Nanobody variants against a MazG-like domain

A phenylalanine in a loop between helices marked this site on a bacterial NTP pyrophosphohydrolase MazG-like domain-containing protein. Other aromatic residues lay around it, and a run of acidic side chains lay nearby. Every structure and outcome here came from computation, and none from an assay.

Target sequence: MELKELQTRVDSWIKEYGVRYFNELTNMAILTEEVGELARVMARKYGEQSFKAGEKENLADEMADVLWVLTCLANQTGVDLTEAMESNFAKKTNRDRKRHKNNPKIQEH

Starting nanobody: QVQLQESGGGLVQAGGSLRLSCAASERDRRIKAMGWFRQAPGREREFLAQIRTRSGITYYAESVKDRTTISRDNAKNTVYLEMNNLNADDTGIYFCAASGTPRGRTAEVFAYWGQGTQVTVSS

A model of the two together, with the target as the first chain:
Amino acid sequence: MELKELQTRVDSWIKEYGVRYFNELTNMAILTEEVGELARVMARKYGEQSFKAGEKENLADEMADVLWVLTCLANQTGVDLTEAMESNFAKKTNRDRKRHKNNPKIQEH
Amino acid sequence: QVQLQESGGGLVQAGGSLRLSCAASERDRRIKAMGWFRQAPGREREFLAQIRTRSGITYYAESVKDRTTISRDNAKNTVYLEMNNLNADDTGIYFCAASGTPRGRTAEVFAYWGQGTQVTVSS
Repeated sequence: MELKELQTRVDSWIKEYGVRYFNELTNMAILTEEVGELARVMARKYGEQSFKAGEKENLADEMADVLWVLTCLANQTGVDLTEAMESNFAKKTNRDRKRHKNNPKIQEH
Repeated sequence: QVQLQESGGGLVQAGGSLRLSCAASERDRRIKAMGWFRQAPGREREFLAQIRTRSGITYYAESVKDRTTISRDNAKNTVYLEMNNLNADDTGIYFCAASGTPRGRTAEVFAYWGQGTQVTVSS
């Protein structure tokens, strides 16, 4: 699934099944909450914490929930995620290319 | 499986208040929200309010937000719905529901449902 398709499918779901988007600040608070839930799953799965008997892993669902809420925020604020990511890659590449050109030891080859 | 049971329904006078309880049979960390819906005769199920189980953040349907409060007792795995200034349009079956998703306030995102409790508002 491409990012443009994801944004379209989330928007369609909201319009078909949801009443309307939560407002932007509400969705920001929900995003923070979902990141917290993801962090807890990560800590249990890969960290120092023990799994309790009978607990079920749901890492994929927590990642999907984070992505869902972020996608809602993108739709509500008019951000095209594909465009944003392409621009971000270009900025990082250009910045890193300048560092590598000025430091021969880091240059590829 | 979590089971939800509503209580506190019954006959209420117009202008009065209701307080409903929803007890969850067990704690389930995958539950992210608990909420209340109602269904008037001949109408579709209507979202009223929800509370996020971790943060306590609450959401209300616009039509009832001025007279409605949802709250949670952490120690009892119980959520409450209080609604004031009742009128005949508030008559219906009130359902408790629980959701494992961040998605919002439609019945489609709530996976667990109570049996419902009848509230009847007399004139």

Residues are numbered sequentially along each chain, not by an antibody scheme. In the starting model, the binder's CDR1 and CDR2 offered basic side chains to the target's Glu33, Glu34, Glu37, Glu62 and Asp65. CDR3 lay against the target's Trp13, Tyr17, Phe22 and Trp68. A script chose the mutations, and each variant was built on and compared with the baseline, the best design up to that point.

In the prediction, R52A with R103T made the binder less sticky toward the target. In CDR2, Arg52 had formed salt bridges with the target's Glu33 and Glu34, while Arg103 in CDR3 had rested against its Trp13 and Trp68. The variant could not be placed reliably, perhaps because the small replacements left too little to hold either patch.

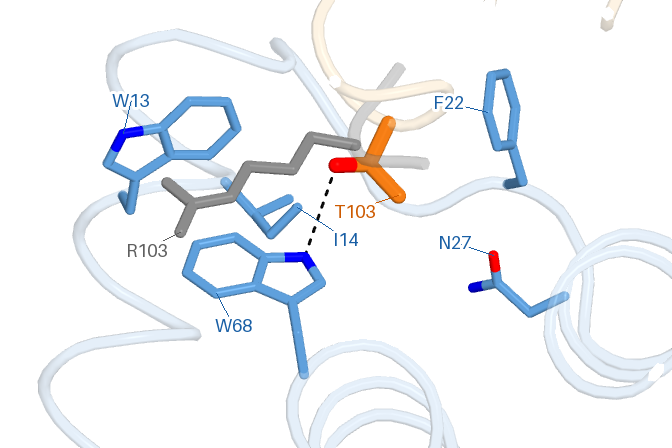
R103T near the target's Trp13, Phe22 and Trp68, with the old side chain gray, the new one orange and target residues blue. Here and below, any dashes link polar atoms that lie close in one sampled model; the text counts only contacts that most of the models share.

The model indicated that R52I with R103H strengthened the interface. The pose shifted, and Ile52 traded the salt bridges for nonpolar contact with the target's Phe22 and Ile30. His103 met the target's Ile14 and Phe22 and hydrogen bonded to its Asn27 and Trp68. A compact ring with polar nitrogens plausibly suited this mostly hydrophobic pocket, though neither mutation could be credited alone. Both were carried forward.

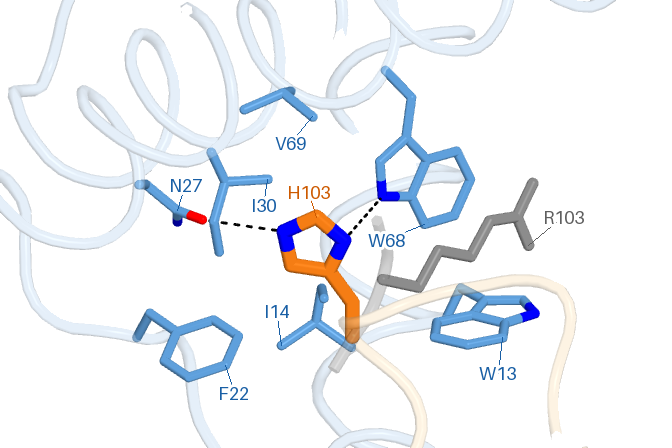
R103H among the target's Ile14, Phe22, Asn27 and Trp68.

Swapped into the new baseline, I52P, I57V and Y59H impaired predicted binding. All lay in CDR2. Pro52 lost the target's Phe22 and Ile30, Val57 kept its Thr26, and His59 stayed on Phe22 but lost the tyrosine's hydrogen bond and packing with the target's Arg20. Thinner coverage of this surface was a likely cause.

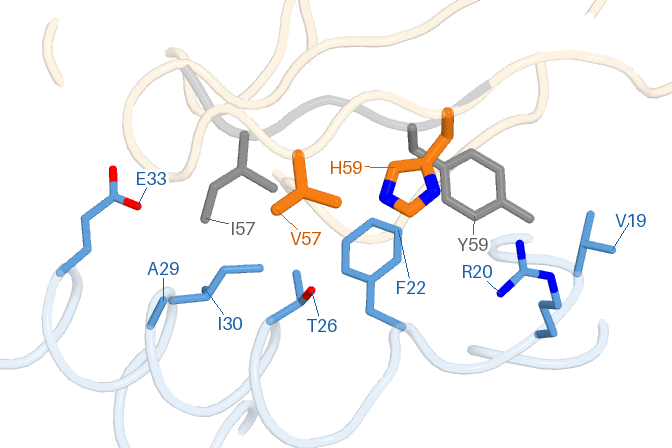
Y59H and I57V beside the target's Arg20, Phe22 and Thr26.

Against the baseline, the variant with R54L, P102S and V109A lost on predicted affinity. Leu54 in CDR2 still touched the target's Glu37 but could not keep the arginine's salt bridge. In CDR3, Ser102 settled against the target's Ile30, while Ala109 kept its Trp13 and lost Tyr17. The missing charge or the shorter side chain at 109 could each have mattered.

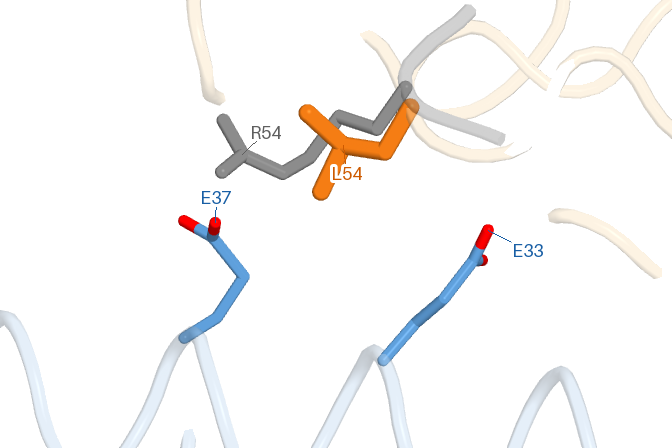
R54L beside the target's Glu33 and Glu37.

Together, I52V, Y59P and T101P left the binder far less sticky in the model, with no dependable pose. The original residues had covered the target's Phe22 and Ile30, its Arg20 and Phe22, and its Trp13, respectively. Prolines restrict the backbone and remove its amide hydrogen, so they may have distorted CDR2 and CDR3.

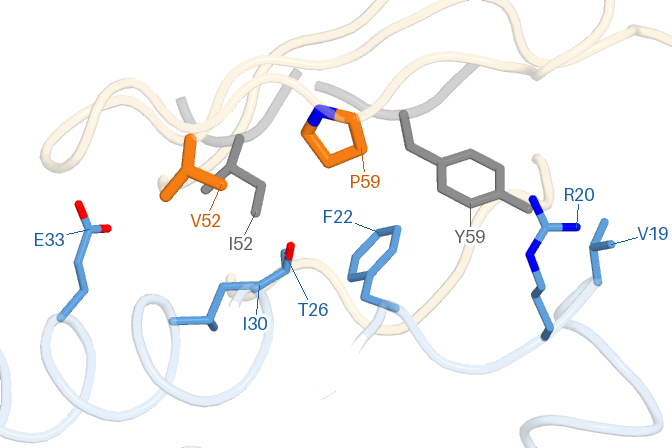
Y59P and I52V near the target's Arg20, Phe22 and Ile30.

According to the model, K32H, T101W and R105T greatly weakened the interface. Lys32 in CDR1 had paired with the target's Glu34, Glu62 and Asp65, a role that a mostly neutral histidine would fill poorly. Thr101 had touched the target's Trp13, and Arg105 in CDR3 had hydrogen bonded to its backbone at Tyr17, Gly18 and Arg20. No trustworthy pose emerged to separate these effects.

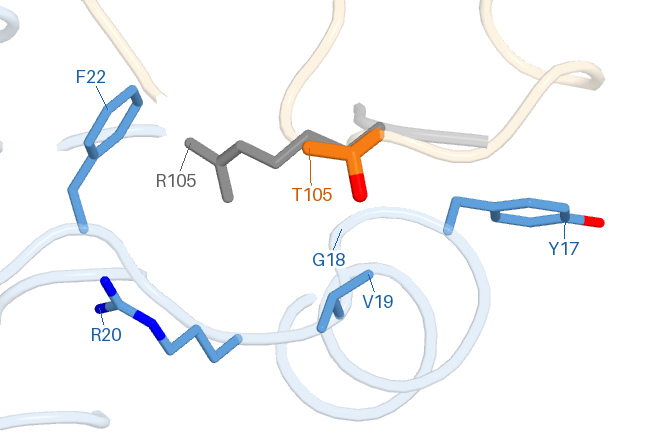
R105T, laid onto the baseline pose, near the target's Tyr17, Gly18 and Arg20.

Introduced alone, Y59W boosted predicted binding. The tryptophan gave up the tyrosine's hydrogen bond to the target's Arg20 but lay across Arg20, Tyr21 and Phe22, suggesting that this loop rewarded a broad aromatic face. The binder's His103 gained the target's Ile30 and lost its hydrogen bonds to Asn27 and Trp68. Y59W joined the baseline.

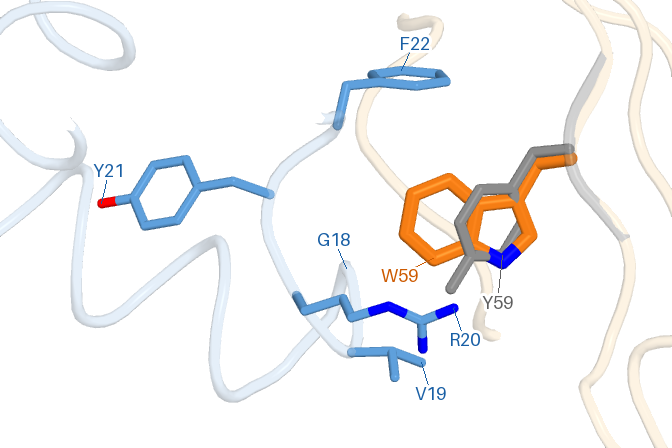
Y59W against the target's Arg20, Tyr21 and Phe22.

The variant combining R29E, G104S and T106S lost heavily on predicted affinity and had no reliable pose. Arg29 in CDR1 had lain against the target's Arg40, so reversing its charge looked reasonable, but the target's Glu37 was also close. In CDR3, Gly104 had grazed the target's Trp13, Tyr17 and Gly18, and Thr106 had held Tyr17 through packing and a backbone hydrogen bond. Disturbing that stretch was another possible cause.

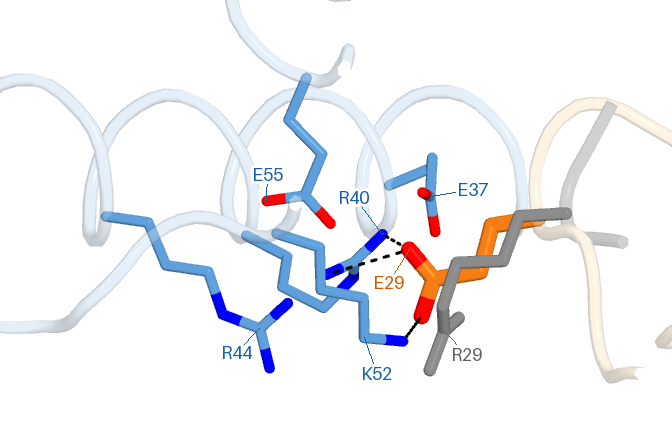
R29E near the target's Glu37, Arg40 and Arg44.

With R30M and R54K, the binder was modelled as about as sticky as before. Arg30 in CDR1 had made no stable contact, and methionine only brushed the target's Asp61. Lys54 lost packing against the target's Glu37 but kept the salt bridge, which suggested that charge was the useful feature there. The baseline stayed unchanged.

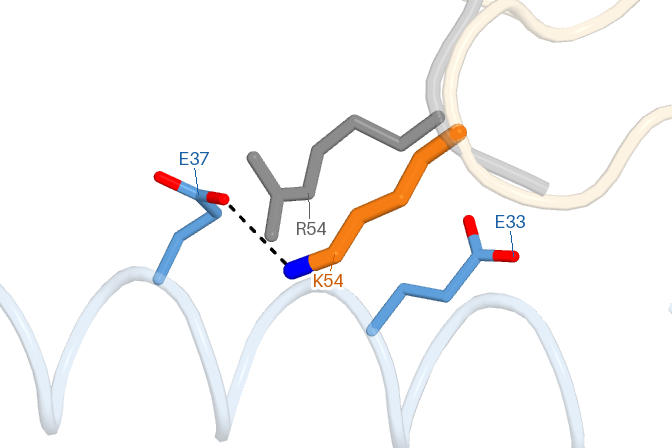
R54K beside the target's Glu33 and Glu37.

The model showed R30K, Q50L and R105L weakening the interface sharply. Lys30 remained out of contact, and position 50 in CDR2 only grazed the target's Phe22 before and after. Leu105 kept the backbone hydrogen bond with the target's Tyr17 but lost those to Gly18 and Arg20. The binder's Trp59 and His103 also lost some packing, so the damage could not be assigned to Leu105 alone.

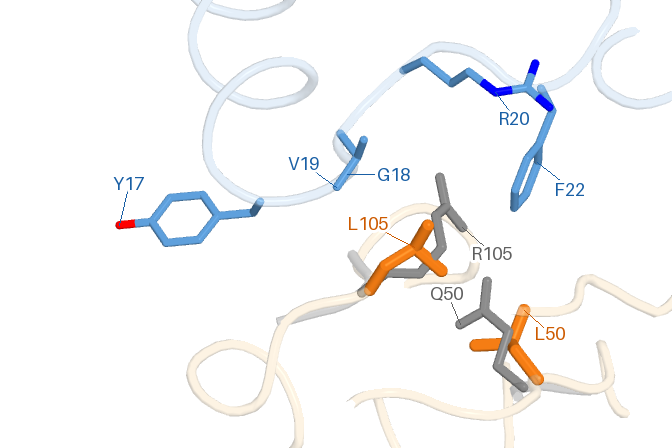
R105L and Q50L near the target's Tyr17, Gly18, Arg20 and Phe22.

Placed in the baseline, I52A, H103Y and V109A severely impaired predicted binding. Tyr103 reached more of the pocket than histidine had, adding the target's Trp13, Ile14 and Val69 and a hydrogen bond to Asn27. However, Ala52 lost the target's Phe22 and Ile30, Ala109 lost its Tyr17, and the binder's Arg105 released Gly18 and Arg20. A fuller pocket apparently did not offset the losses around it.

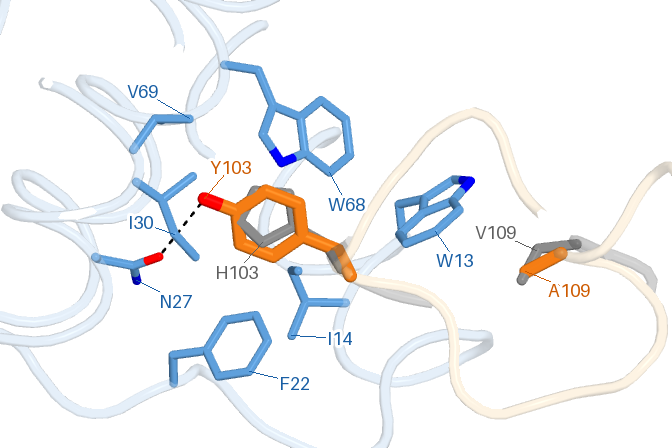
H103Y and V109A among the target's Trp13, Phe22, Asn27 and Trp68.

Compared with the baseline, the T101A variant lost on predicted affinity. Alanine still touched the target's Trp13. Elsewhere, the binder's Ile52 and His103 both lost the target's Ile30, and His103 left Trp68 while regaining its hydrogen bond to Asn27. The threonine may therefore have helped to position CDR3.

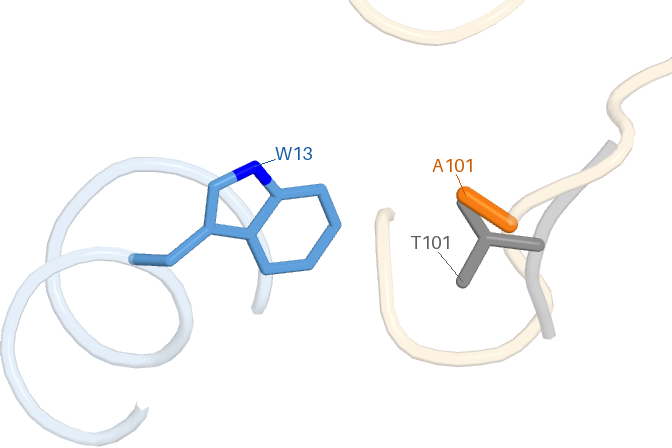
T101A beside the target's Trp13.

R105K left the binder essentially no more or less sticky in the prediction. Lysine kept the backbone hydrogen bond with the target's Tyr17 and lay along Gly18 and Val19, but lost the hydrogen bonds to Gly18 and Arg20. Those bonds thus seemed dispensable, at least with a long, basic side chain in place. The baseline kept arginine.

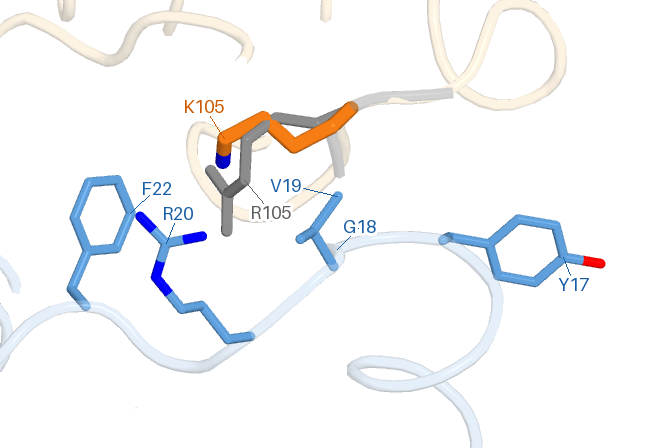
R105K along the target's loop from Tyr17 to Phe22.

In the model, S55T, G100Y and A107P strengthened the interface. Thr55 in CDR2 stayed against the target's Glu33 without the serine's hydrogen bond, and positions 100 and 107 in CDR3 had no lasting target contact before or after. The binder's Arg54 gained contact with Glu33 and its Ile57 with Phe22, while His103 traded packing with Ile30 and Trp68 for a hydrogen bond to Asn27. Direct contacts did not explain the gain, though replacing glycine and adding proline may have stiffened CDR3. All three were carried forward.

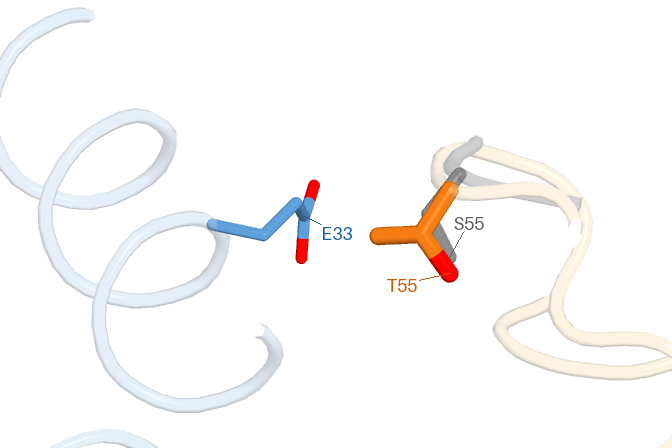
S55T beside the target's Glu33.

Added to that baseline, R54H, I57S and V109I greatly impaired predicted binding. His54 lost the arginine's salt bridges with the target's Glu33 and Glu37, and Ser57 lost its Phe22 and only skimmed Thr26. Ile109 kept the valine's contacts with the target's Trp13 and Tyr17, making CDR2 the likelier source of the drop.

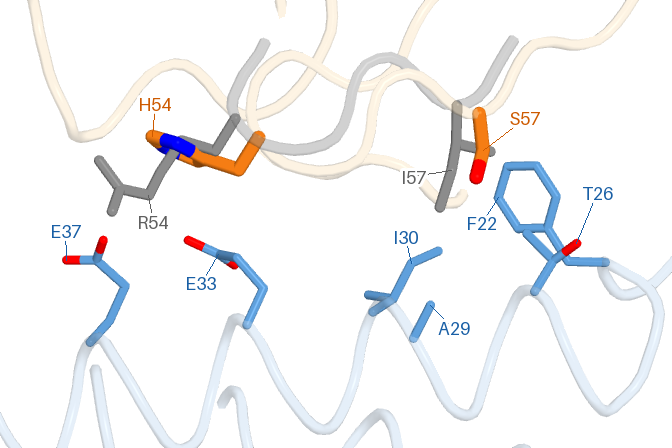
R54H and I57S near the target's Phe22, Thr26, Glu33 and Glu37.

Against the same baseline, the variant with R54N, T55N and V109I lost on predicted affinity. Asn55 hydrogen bonded to the target's Glu33, and Ile109 again held its Trp13 and Tyr17, but Asn54 made no salt bridge. The binder's Lys32 also lost the target's Asp65, and its framework Glu62 lost the target's Arg20. The result again fitted a preference for positive charge at 54.

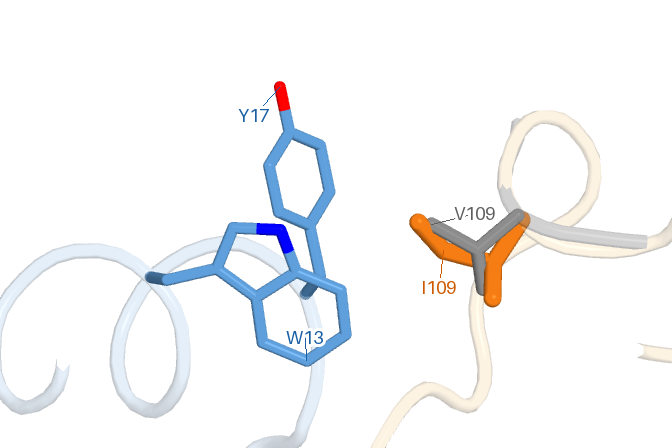
V109I beside the target's Trp13 and Tyr17.

On its own, H103G rendered the binder far less sticky in the model. Histidine had rested against the target's Ile14 and Phe22 and hydrogen bonded to Asn27 and Trp68, whereas glycine only skirted the pocket. The binder's Ile57 also lost Phe22, and its Arg105 let go of Gly18 and Arg20. The side chain at 103 appeared to anchor its neighbors as well as fill the pocket.

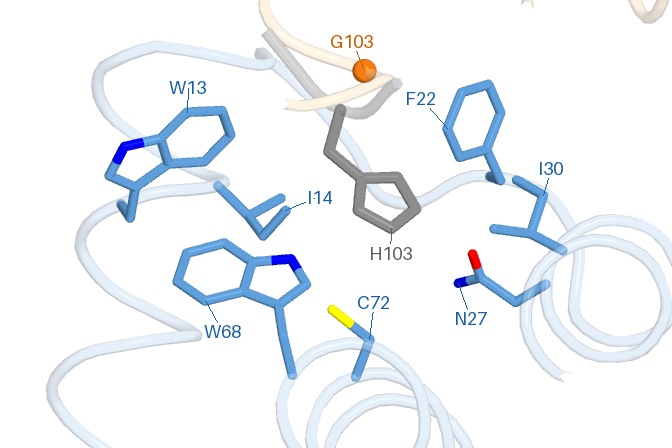
H103G among the target's Ile14, Phe22, Asn27 and Trp68.

The best design overall carried R52I, S55T, Y59W, G100Y, R103H and A107P. It was predicted to bind far better than the start, with moderate confidence in the modelled interface.

Final nanobody: QVQLQESGGGLVQAGGSLRLSCAASERDRRIKAMGWFRQAPGREREFLAQIITRTGITWYAESVKDRTTISRDNAKNTVYLEMNNLNADDTGIYFCAASYTPHGRTPEVFAYWGQGTQVTVSS

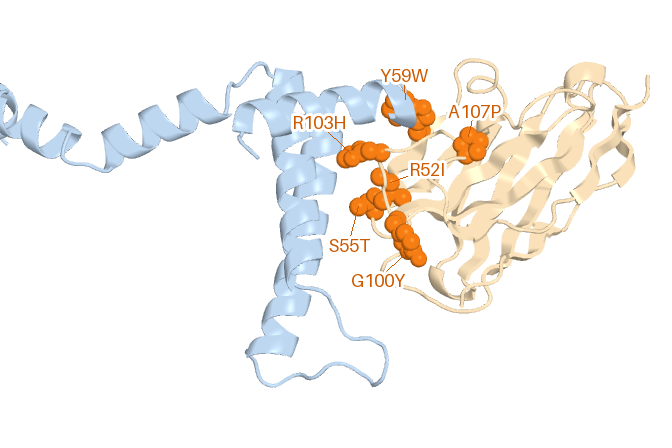
The final complex, with the target pale blue, the binder pale orange and side chains that differ from the start as orange spheres.

Overall, the predictions favored a binder that surrounded the target's Phe22. That meant histidine at binder position 103, reaching toward the target's Asn27 and Trp68, tryptophan at 59 across its Arg20 to Phe22 loop, and isoleucines at 52 and 57 over its Ile30 and Thr26. They also favored Thr101 and Val109 against the target's Trp13, and arginine or lysine at 105, which joined Thr106 in pairing with the backbone of Tyr17. On the acidic side, they favored a positive residue at 54 for the target's Glu37, and the best design kept Lys32 for its Glu34 and Asp65.

The clearest changes to avoid were emptying the pocket at 103 and trimming Thr101 to alanine. Shrinking 52, 57 or 109, removing the charge at 32, 54 or 105, and placing proline at 52, 59 or 101 were also disfavored, although that evidence came only from combined mutations.